Reshaping a minibinder against an FtsQ/DivIB protein

The surface covered by the binder lay near the target's C-terminus, where an exposed strand edge ran beside a helical patch, mixing hydrophobic side chains with lysines. The target was a cell division protein containing an FtsQ/DivIB C-terminal domain, from unclassified Gammaproteobacteria. The binder, 66 residues long, paired its second strand with that edge and rested its third against the helical patch.

Target sequence: MKIKNTAILLILFLGFSAFSKNDENTMKNCHFLLNKESCLSQNGDFFKNKGAVKSDLVNLFGNEEDSLILIDNFYEIQKGILPHSLIIKSISKSRSGNINVLLKENQQIRLQQHKLKEQLLHLNLLLTSKKSKKLMNNFQSIDLRYKDKIAIKHF

Starting binder: SKLSELYVVYTIILKKSGDVVEIFFKIGDDESEEDWRKRILKDIFSEIPREDIVSISQVLFFLTAN

In silico complex, binder last:
């Protein structure tokens, strides 16, 4: 009977550990919060947010059908601005392809899906220019969506 | 080394908020100062009423691509 009682305790402990391990793996796979409702994996897999929202998750806003595109946009933009110590808090994408990037310090970068690489090139040139120090200290928003102009609003 | 792009940078100070807006306008290779100034001011005033502007100034700026 002692082995039977020990086996019962081990089964309960293993069951508790398996239950906690499944919840932990689910939380590890949540890399983005889509529309404040769904977790997304890095591969674009959806699953329900089970209550505890990680406050430091990047928020993505847009159509669920475009989840992989939203993730690709995040990584492409974050890669382009990380050398300048700019960290994305959220990305919002409209049906017309307007991309609003909100940074952790509440600055905004306005982009368009069409010719995104060209816009990120111009952004990098701006951020490495003679104006970069004043810009980095002071910008509230940078709008790169329009041909042949860049608009910057300061605090 | 790549060709530098020429911009003119307009600095606009707004009356109510005191906000500073900088707009970089790309200048065409064959575009005269009279032509780009007229084009740019028309663009600016189409979006920002003149009565809302405290000051407006400009400076040339080269943006170098690697």
């Amino acid at each position: 009977m002692k082995i039977k009682n020990t086996a019962i305790l081990l089964i309960l402990f293993l069951g508790f550990s398996a239950f906690s391990k499944n919840d932990e793996n689910t939380m590890k796979n949540c890399h983005f919060l889509l529309n404040k409702e769904s977790c997304l994996s890095q591969n674009g897999d959806f699953f329900k947010n089970k209550g505890a929202v990680k406050s430091d998750l990047v928020n993505l806003f847009g159509n669920e059908e475009d989840s992989l595109i939203l993730i690709d946009n995040f990584y492409e933009i974050q890669k382009g601005i990380l050398p300048h110590s700019l960290i994305i808090k959220s990305i919002s994408k409209s049906r017309s392809g307007n991309i609003n990037v909100l940074l952790k310090e509440n600055q905004q970068i306005r982009l368009q899906q069409h010719k995104l690489k060209e816009q990120l090139l111009h952004l990098n040139l701006l951020l490495t220019s003679k104006k970069s120090k004043k810009l980095m200290n002071n910008f509230q928003s940078i709008d790169l969506r329009y041909k042949d102009k860049i608009a910057i609003k300061h605090f | 080394s790549k060709l530098s792009e020429l911009y003119v940078v307009y600095t606009i100070i707004l009356k109510k908020s005191g906000d500073v807006v900088e707009i970089f306008f790309k200048i065409g290779d064959d575009e005269s100062e009279e032509d780009w100034r007229k084009r740019i001011l028309k663009d600016i005033f189409s979006e920002i009423p003149r009565e809302d502007i405290v000051s407006i100034s400009q400076v040339l700026f080269f943006l170098t691509a690697n």

All structures and effects described here were model predictions, untested by experiment. Each trial made one or more replacements in the baseline, meaning the best design up to that point, and was judged against it.

The first trial changed binder Glu5 to Lys and Ile23 to Ala. Computed binding went down sharply. Glu5 had only grazed target His122, while Ile23 had rested against target Lys149. The variant could not be placed reliably on the target, so there were no new contacts to show which replacement mattered more.

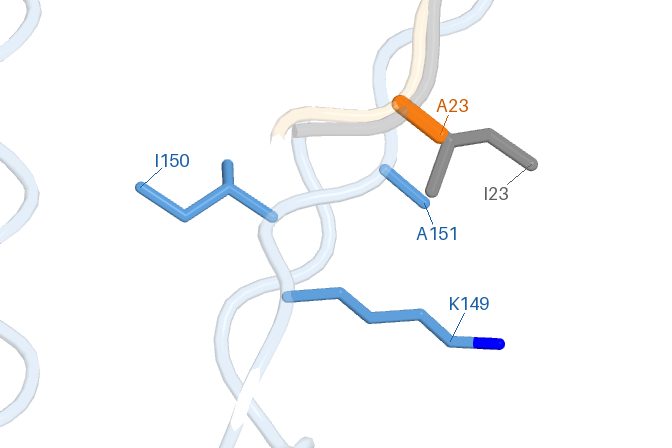
Ile23 to Ala near target Lys149, Ile150 and Ala151, with the old side chain gray, the new one orange and target residues blue. Throughout, dashed lines are the polar contacts of just the one model drawn; the text goes by what most predictions agree on, which may be fewer bonds.

The next trial combined Val21 to Tyr, Ile23 to Ser, Phe25 to Gln and Phe61 to Leu. The predicted effect was negative. Tyr21 reached target Lys153 and Gln25 stayed against target Lys149, but the short Ser23 hardly met that lysine. Leu61 kept target Lys131 and lost Ser129, while binder Glu22 and Phe24 lost their hold on Lys131. Thinner packing at several sites may have outweighed the gain.

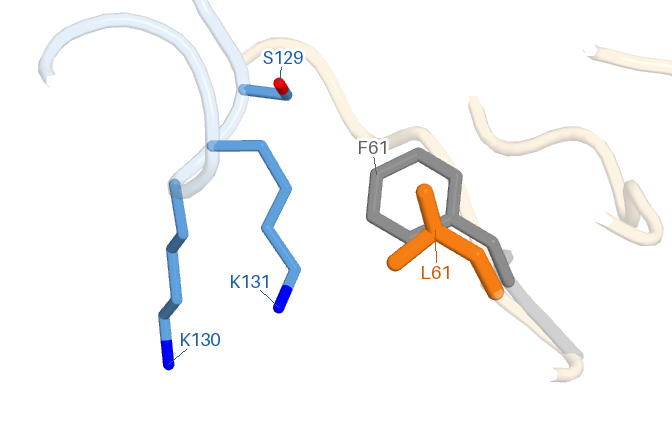
Phe61 to Leu, with target Ser129, Lys130 and Lys131.

On the binder's third strand, changing Leu63 to Ala and Ala65 to Val was computed to be unfavorable. Both positions still touched target Leu125, although the salt bridge from binder Glu22 to target Lys131 disappeared. Perhaps the larger valine did not make up for the hydrophobic surface removed with the leucine.

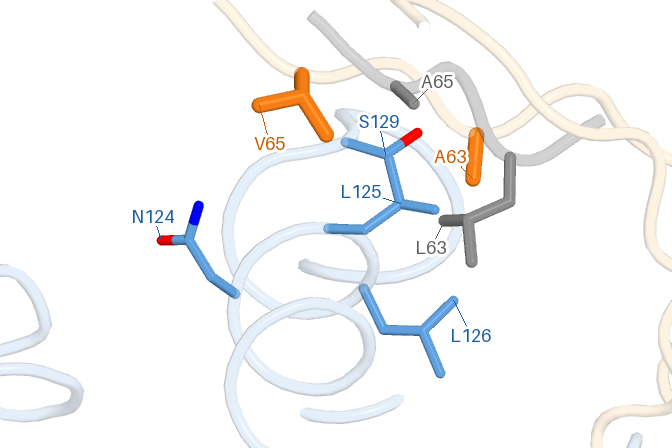
Leu63 to Ala and Ala65 to Val beside target Asn124, Leu125, Leu126 and Ser129.

Binder Lys26 to His, tried alone, had a strongly negative predicted effect. Lysine had lain against target Asp148 and shared a backbone hydrogen bond with it. Histidine made no lasting contact, and the binder adopted another pose. Even a position that pairs through its backbone could evidently be sensitive to its side chain.

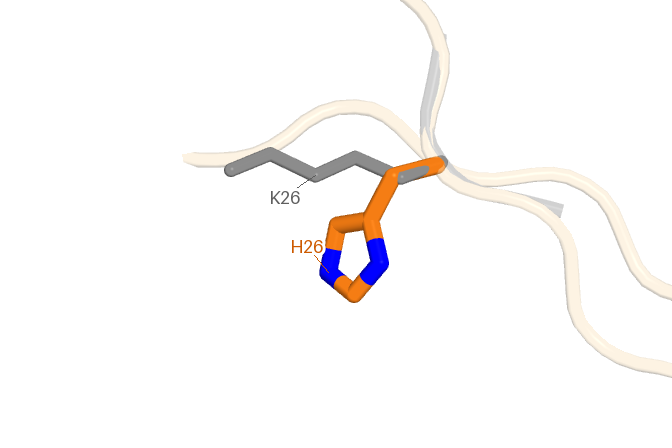
Lys26 to His, with the old binder overlaid on the new pose.

When binder Val21 was changed to Gln, computed binding went down. Valine had only brushed target Ile152 and Lys153, yet with glutamine the pose changed and even that contact vanished. Valine branches close to the backbone and favors strand geometry, so its contribution may have been to keep the pairing strand in shape.

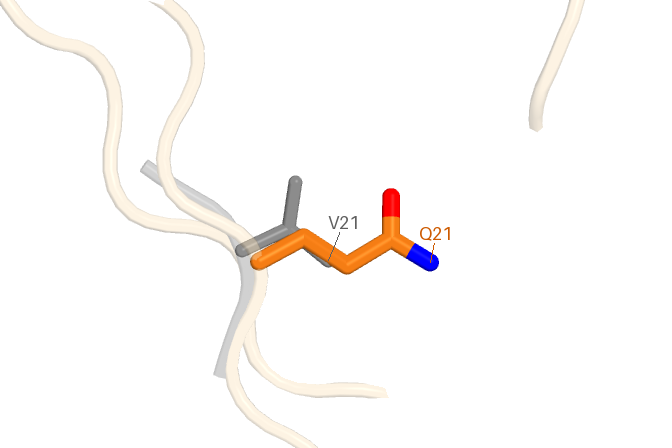
Val21 to Gln, with the earlier binder superimposed on the new pose.

A broader trial changed Glu22 to Asp, Phe24 to Thr, Asp43 to Thr and Ala65 to Met. It was computed to be unfavorable. In the baseline, Glu22 and Phe24 had paired with the backbone of target Ile152 and Ile150, Asp43 had formed a salt bridge with target Lys149, and Ala65 had touched target Leu125. The binder now sat differently, with none of the new residues steadily engaged, and no single cause could be picked out.

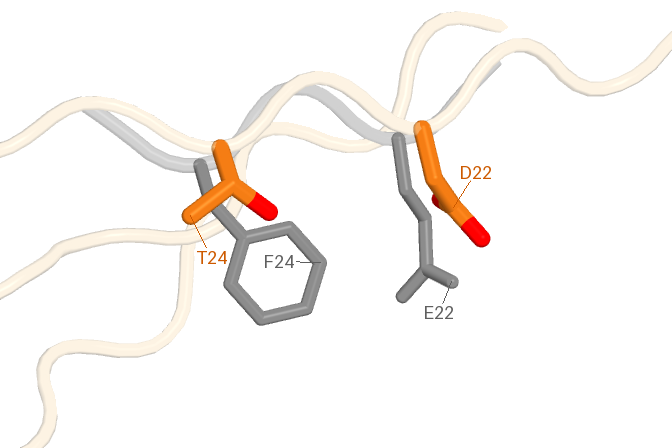
Phe24 to Thr and Glu22 to Asp, with the old binder laid over the new pose.

Pairing Ile23 to Arg with Glu47 to Leu also sent computed binding down. Both original residues had held target Lys149, one by packing and the other by a salt bridge. Neither replacement kept a stable contact in the altered pose. Adding a positive charge while removing a negative one probably made this region less welcoming to a lysine.

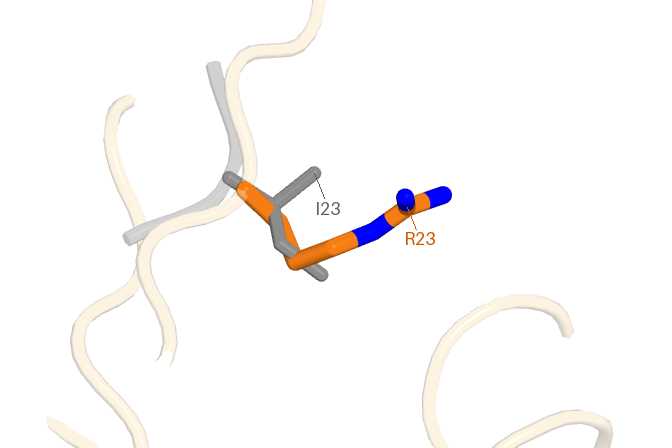
Ile23 to Arg, with the previous binder aligned to the new pose.

Binder Ile23 to Thr was then tried by itself, and was computed to be highly unfavorable. Where isoleucine had leaned on target Lys149, the threonine variant gave no trustworthy pose. Threonine keeps the branching but is smaller and more polar, which suggested that this position needed hydrophobic bulk, perhaps to meet the hydrocarbon stem of the lysine.

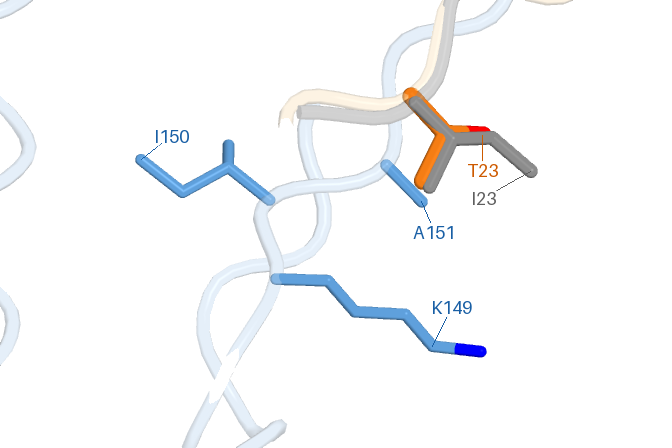
Ile23 to Thr beside target Lys149, Ile150 and Ala151.

With binder Glu22 changed to Ser, computed binding went up. Serine gave up the salt bridge to target Lys131 but kept the backbone bond to Ile152 and the hydrogen bond and packing with His154. Binder Phe24 moved from target Lys131 to Ser132 and Leu135, and binder Phe61 also gained Ser132. A small polar residue may have let the neighboring rings settle against the helical patch. This design became the baseline.

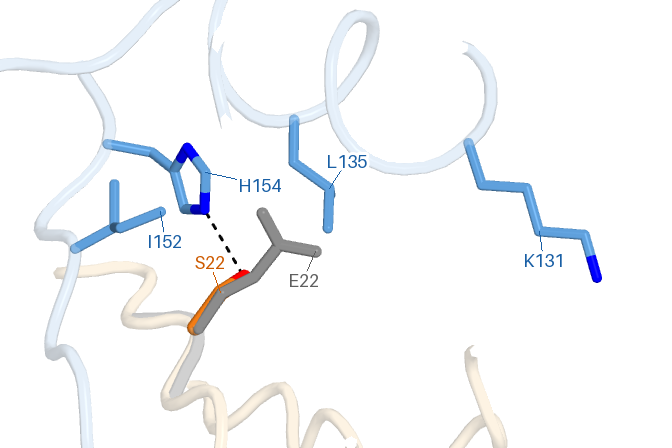
Glu22 to Ser among target Lys131, Leu135, Ile152 and His154.

Next came Val59 to Glu together with Phe61 to Tyr, and the predicted effect was positive. Valine had made no regular target contact, whereas Glu59 lay against target Lys131 and formed a salt bridge with it. Tyr61 kept target Lys131 and Ser132 and added Leu135. The backbone of binder Leu60 also bonded to Lys131, though binder Ile23 slipped off target Lys149. Charge pairing and broader ring contact could each have helped, and both replacements were carried forward.

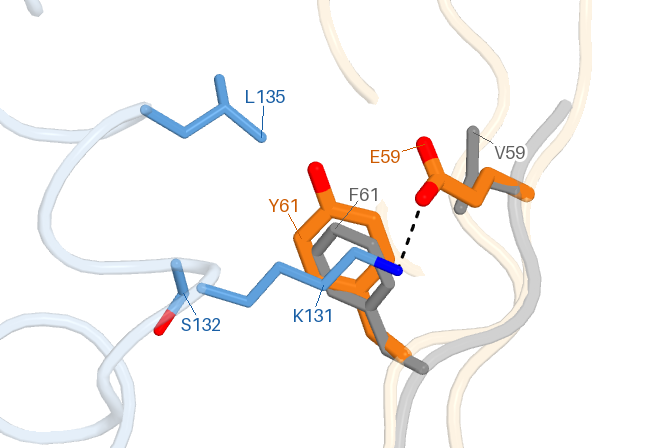
Phe61 to Tyr and Val59 to Glu, with target Lys131, Ser132 and Leu135.

Changing Asp19 to Val and Ala65 to Phe drove computed binding far down. Valine lost the salt bridge to target Lys153. Where alanine had touched just target Leu125, Phe65 also reached His122, Asp148, Lys149 and Ile150, but it did so in a different binder pose. Richer contacts at one residue thus did not mean a better interface overall.

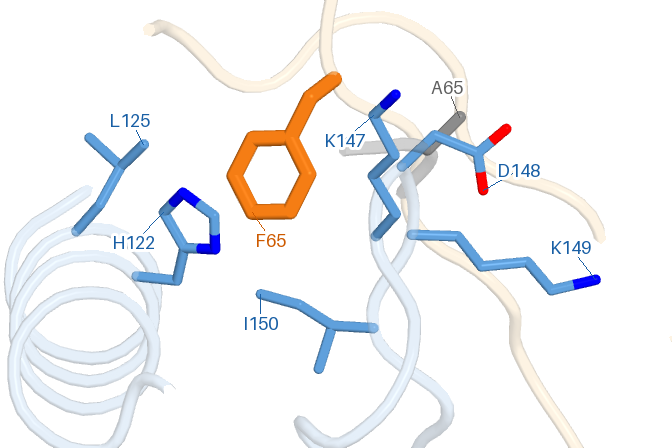
Ala65 to Phe with target His122, Leu125 and Lys147 through Ile150, the old binder overlaid on the new pose.

For Glu5 to Arg with Ser22 to Val, the predicted effect was strongly negative. Position 5 traded a hydrogen bond to target His122 for packing against Leu125. Val22 preserved the backbone pairing but lost the hydrogen bond to target His154, in keeping with its lack of a hydroxyl. Binder Ile23 gained contacts, while Leu3, Glu59 and Leu60 lost some. The missing bonds to the histidines offered a plausible, unproven explanation.

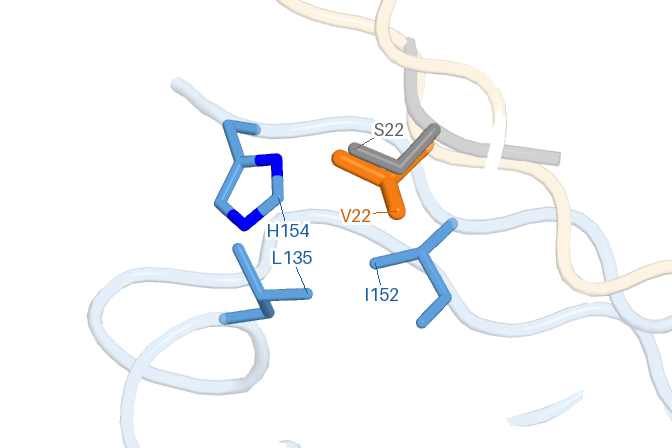
Ser22 to Val near target Leu135, Ile152 and His154.

Binder Lys26 to Tyr left computed binding about unchanged. Tyrosine retained both the backbone bond and the packing with target Asp148, and binder Ile23 regained target Lys149. A positive charge therefore seemed unnecessary here. The contacts did not explain why histidine, on an earlier baseline, had behaved so differently. Lys26 was kept.

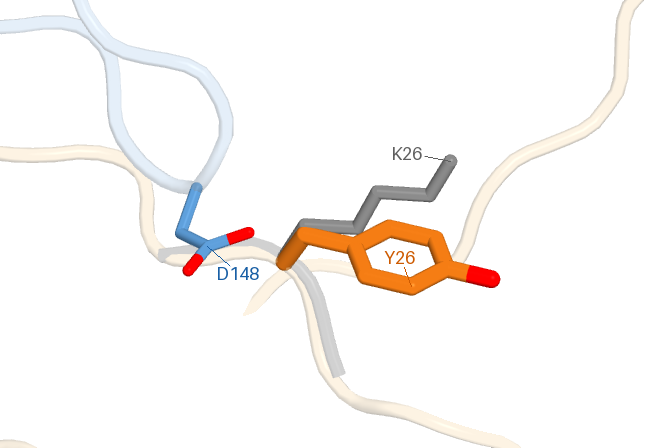
Lys26 to Tyr next to target Asp148.

Another trial changed Leu3 to Ile, Tyr7 to Phe, Phe24 to Leu and Phe25 to Tyr. The combination was computed to be favorable. Phe7 settled against target Ile150, which tyrosine had only skimmed. Leu24 gave up target Leu126 and Ser132, kept Leu135 and Ile152, and added side-chain contact with Ile150. Ile3 drew back from target Leu125, and Tyr25 stayed on target Lys149.

Elsewhere, binder Val9, Ile23 and Leu63 gained target Leu135, Lys149 and Lys131, respectively, while Lys131 lost its packing with binder Glu59 and its bond to Leu60. The hydrophobic face seemed to fit better as a whole, though no one replacement could be credited. All four entered the baseline.

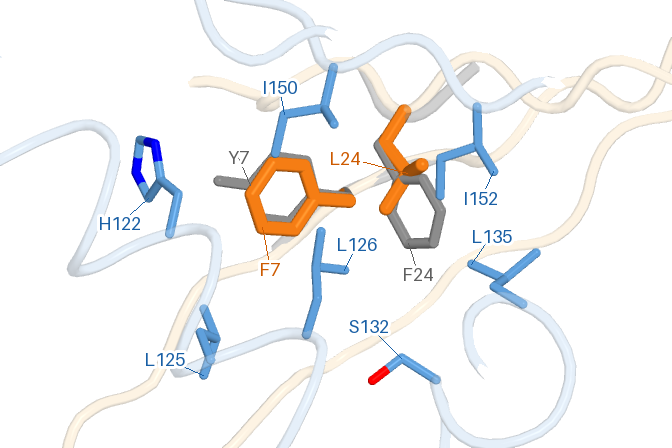
Phe24 to Leu and Tyr7 to Phe, with target residues including Leu126, Leu135, Ile150 and Ile152.

Leu24 to Tyr with Tyr61 to Trp was computed to be very unfavorable. Tyr24 kept its backbone bond and reached target Leu126, but no longer packed against Leu135 or Ile150. Trp61 added target Ser132, while binder Val9 and Leu63 lost their recently gained contacts. The larger rings may have disturbed the close fit of the surrounding side chains.

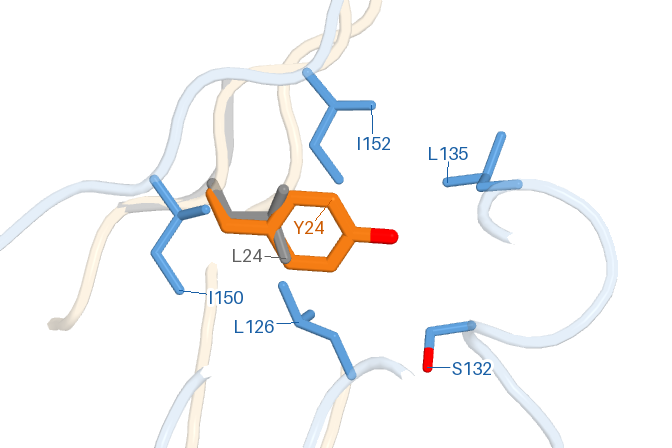
Leu24 to Tyr amid target Leu126, Ser132, Leu135, Ile150 and Ile152.

After Glu5 to Pro and Ile23 to Lys, computed binding went down steeply. Proline lost the hydrogen bond to target His122 and the contact with Leu125, and Lys23 put a positive charge beside target Lys149. The salt bridge from binder Glu59 to target Lys131 also broke. Charge repulsion and proline's poor fit within a strand were both likely contributors.

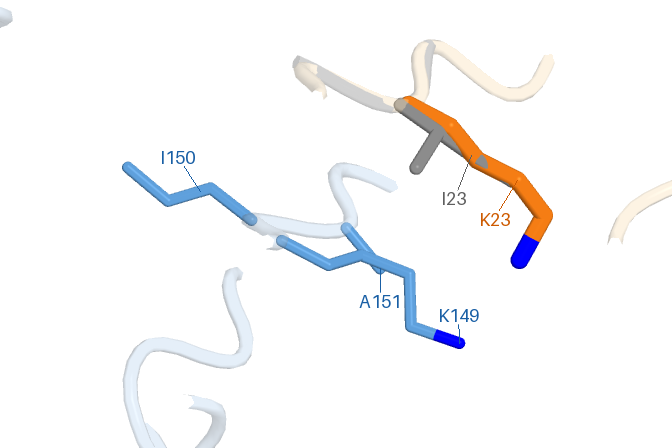
Ile23 to Lys, with target Lys149, Ile150 and Ala151.

The set Asp19 to Glu, Val21 to Leu, Trp36 to Arg and Val54 to Lys had an essentially neutral predicted effect. Glu19 preserved the salt bridge and packing with target Lys153, and Leu21 now touched that lysine too. Binder positions 36 and 54 made no persistent target contact before or after. The baseline stayed as it was.

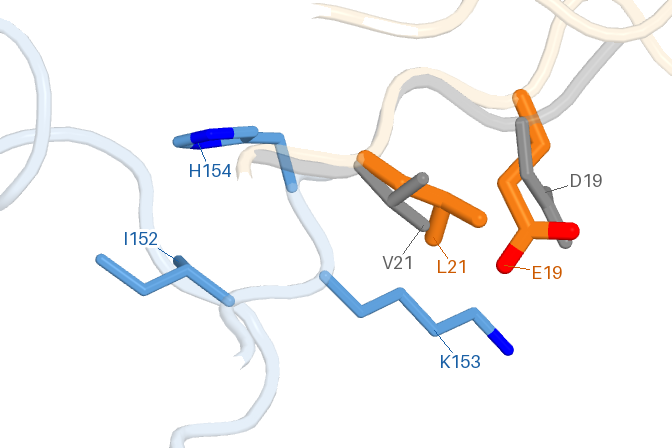
Val21 to Leu and Asp19 to Glu along target Ile152, Lys153 and His154.

Binder Ile23 to Met was computed to be about neutral and was not adopted. Methionine lay against target Ala151 instead of Lys149, and binder Leu24 lost its packing with target Ile150. Compared with threonine, this tolerance supported the idea that a sizeable hydrophobic side chain mattered more than its exact partner.

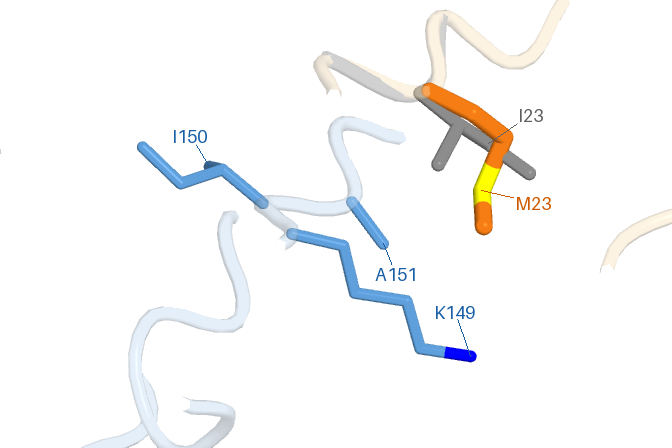
Ile23 to Met near target Lys149, Ile150 and Ala151.

Asp19 to Glu was tried again, now with Val21 to Ala, and the predicted effect was negative. Glu19 kept the salt bridge to target Lys153 but no longer packed against it, while Ala21, like valine, scarcely reached the target. Since Glu19 had been tolerated in the set containing Leu21, alanine was the likelier cause, perhaps through weaker support of the strand.

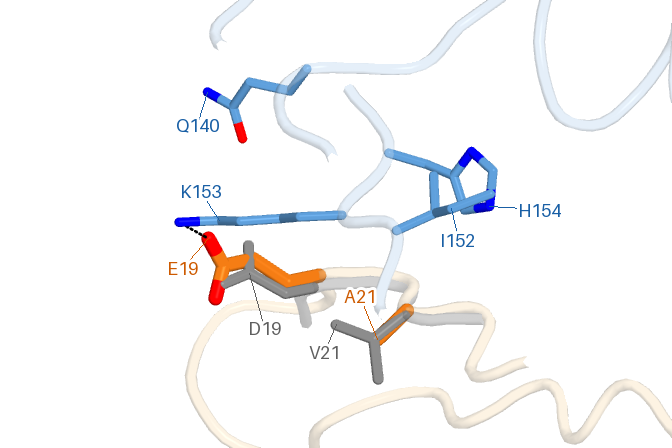
Asp19 to Glu and Val21 to Ala, with target Gln140, Ile152, Lys153 and His154.

The best design overall carried Leu3 to Ile, Tyr7 to Phe, Glu22 to Ser, Phe24 to Leu, Phe25 to Tyr, Val59 to Glu and Phe61 to Tyr. Its computed binding was far above that of the start, and its interface was predicted with confidence.

Final binder: SKISELFVVYTIILKKSGDVVSILYKIGDDESEEDWRKRILKDIFSEIPREDIVSISQELYFLTAN

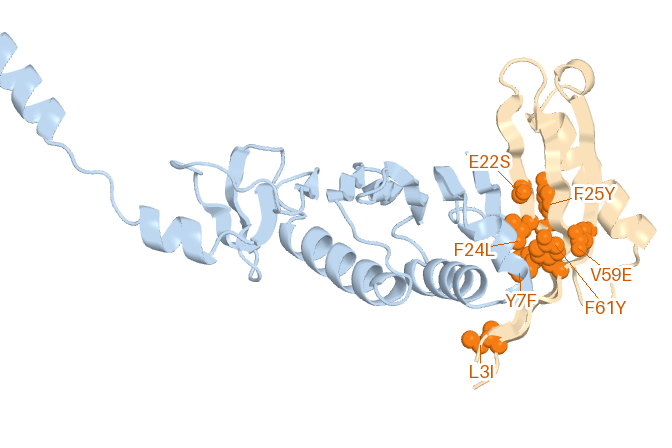
The final complex, with the target pale blue, the binder pale orange and side chains that differ from the start as orange spheres.

The predictions favored a binder whose positions 20, 22, 24 and 26 paired with the backbone of target His154, Ile152, Ile150 and Asp148. Along that strand, they preferred a small hydrogen-bonding serine at 22, valine or leucine at 21, and isoleucine or methionine at 23. Binder Phe7, Val9, Leu24 and Tyr61 together covered the hydrophobic patch of target Leu135, Ile150 and Ile152, while binder Leu63 and Ala65 covered target Leu125.

Around this center, the favored design met the target's lysines with acids: Asp19 for Lys153, Asp43 and Glu47 for Lys149, and Glu59 for Lys131. Binder Glu5 also bonded to target His122. Single replacements argued against glutamine at binder position 21, threonine at 23 and histidine at 26. With less certainty, because they came in combinations, the predictions also discouraged a positive charge at 23, bulkier rings at 24, 61 and 65, and removal of the acids facing the target.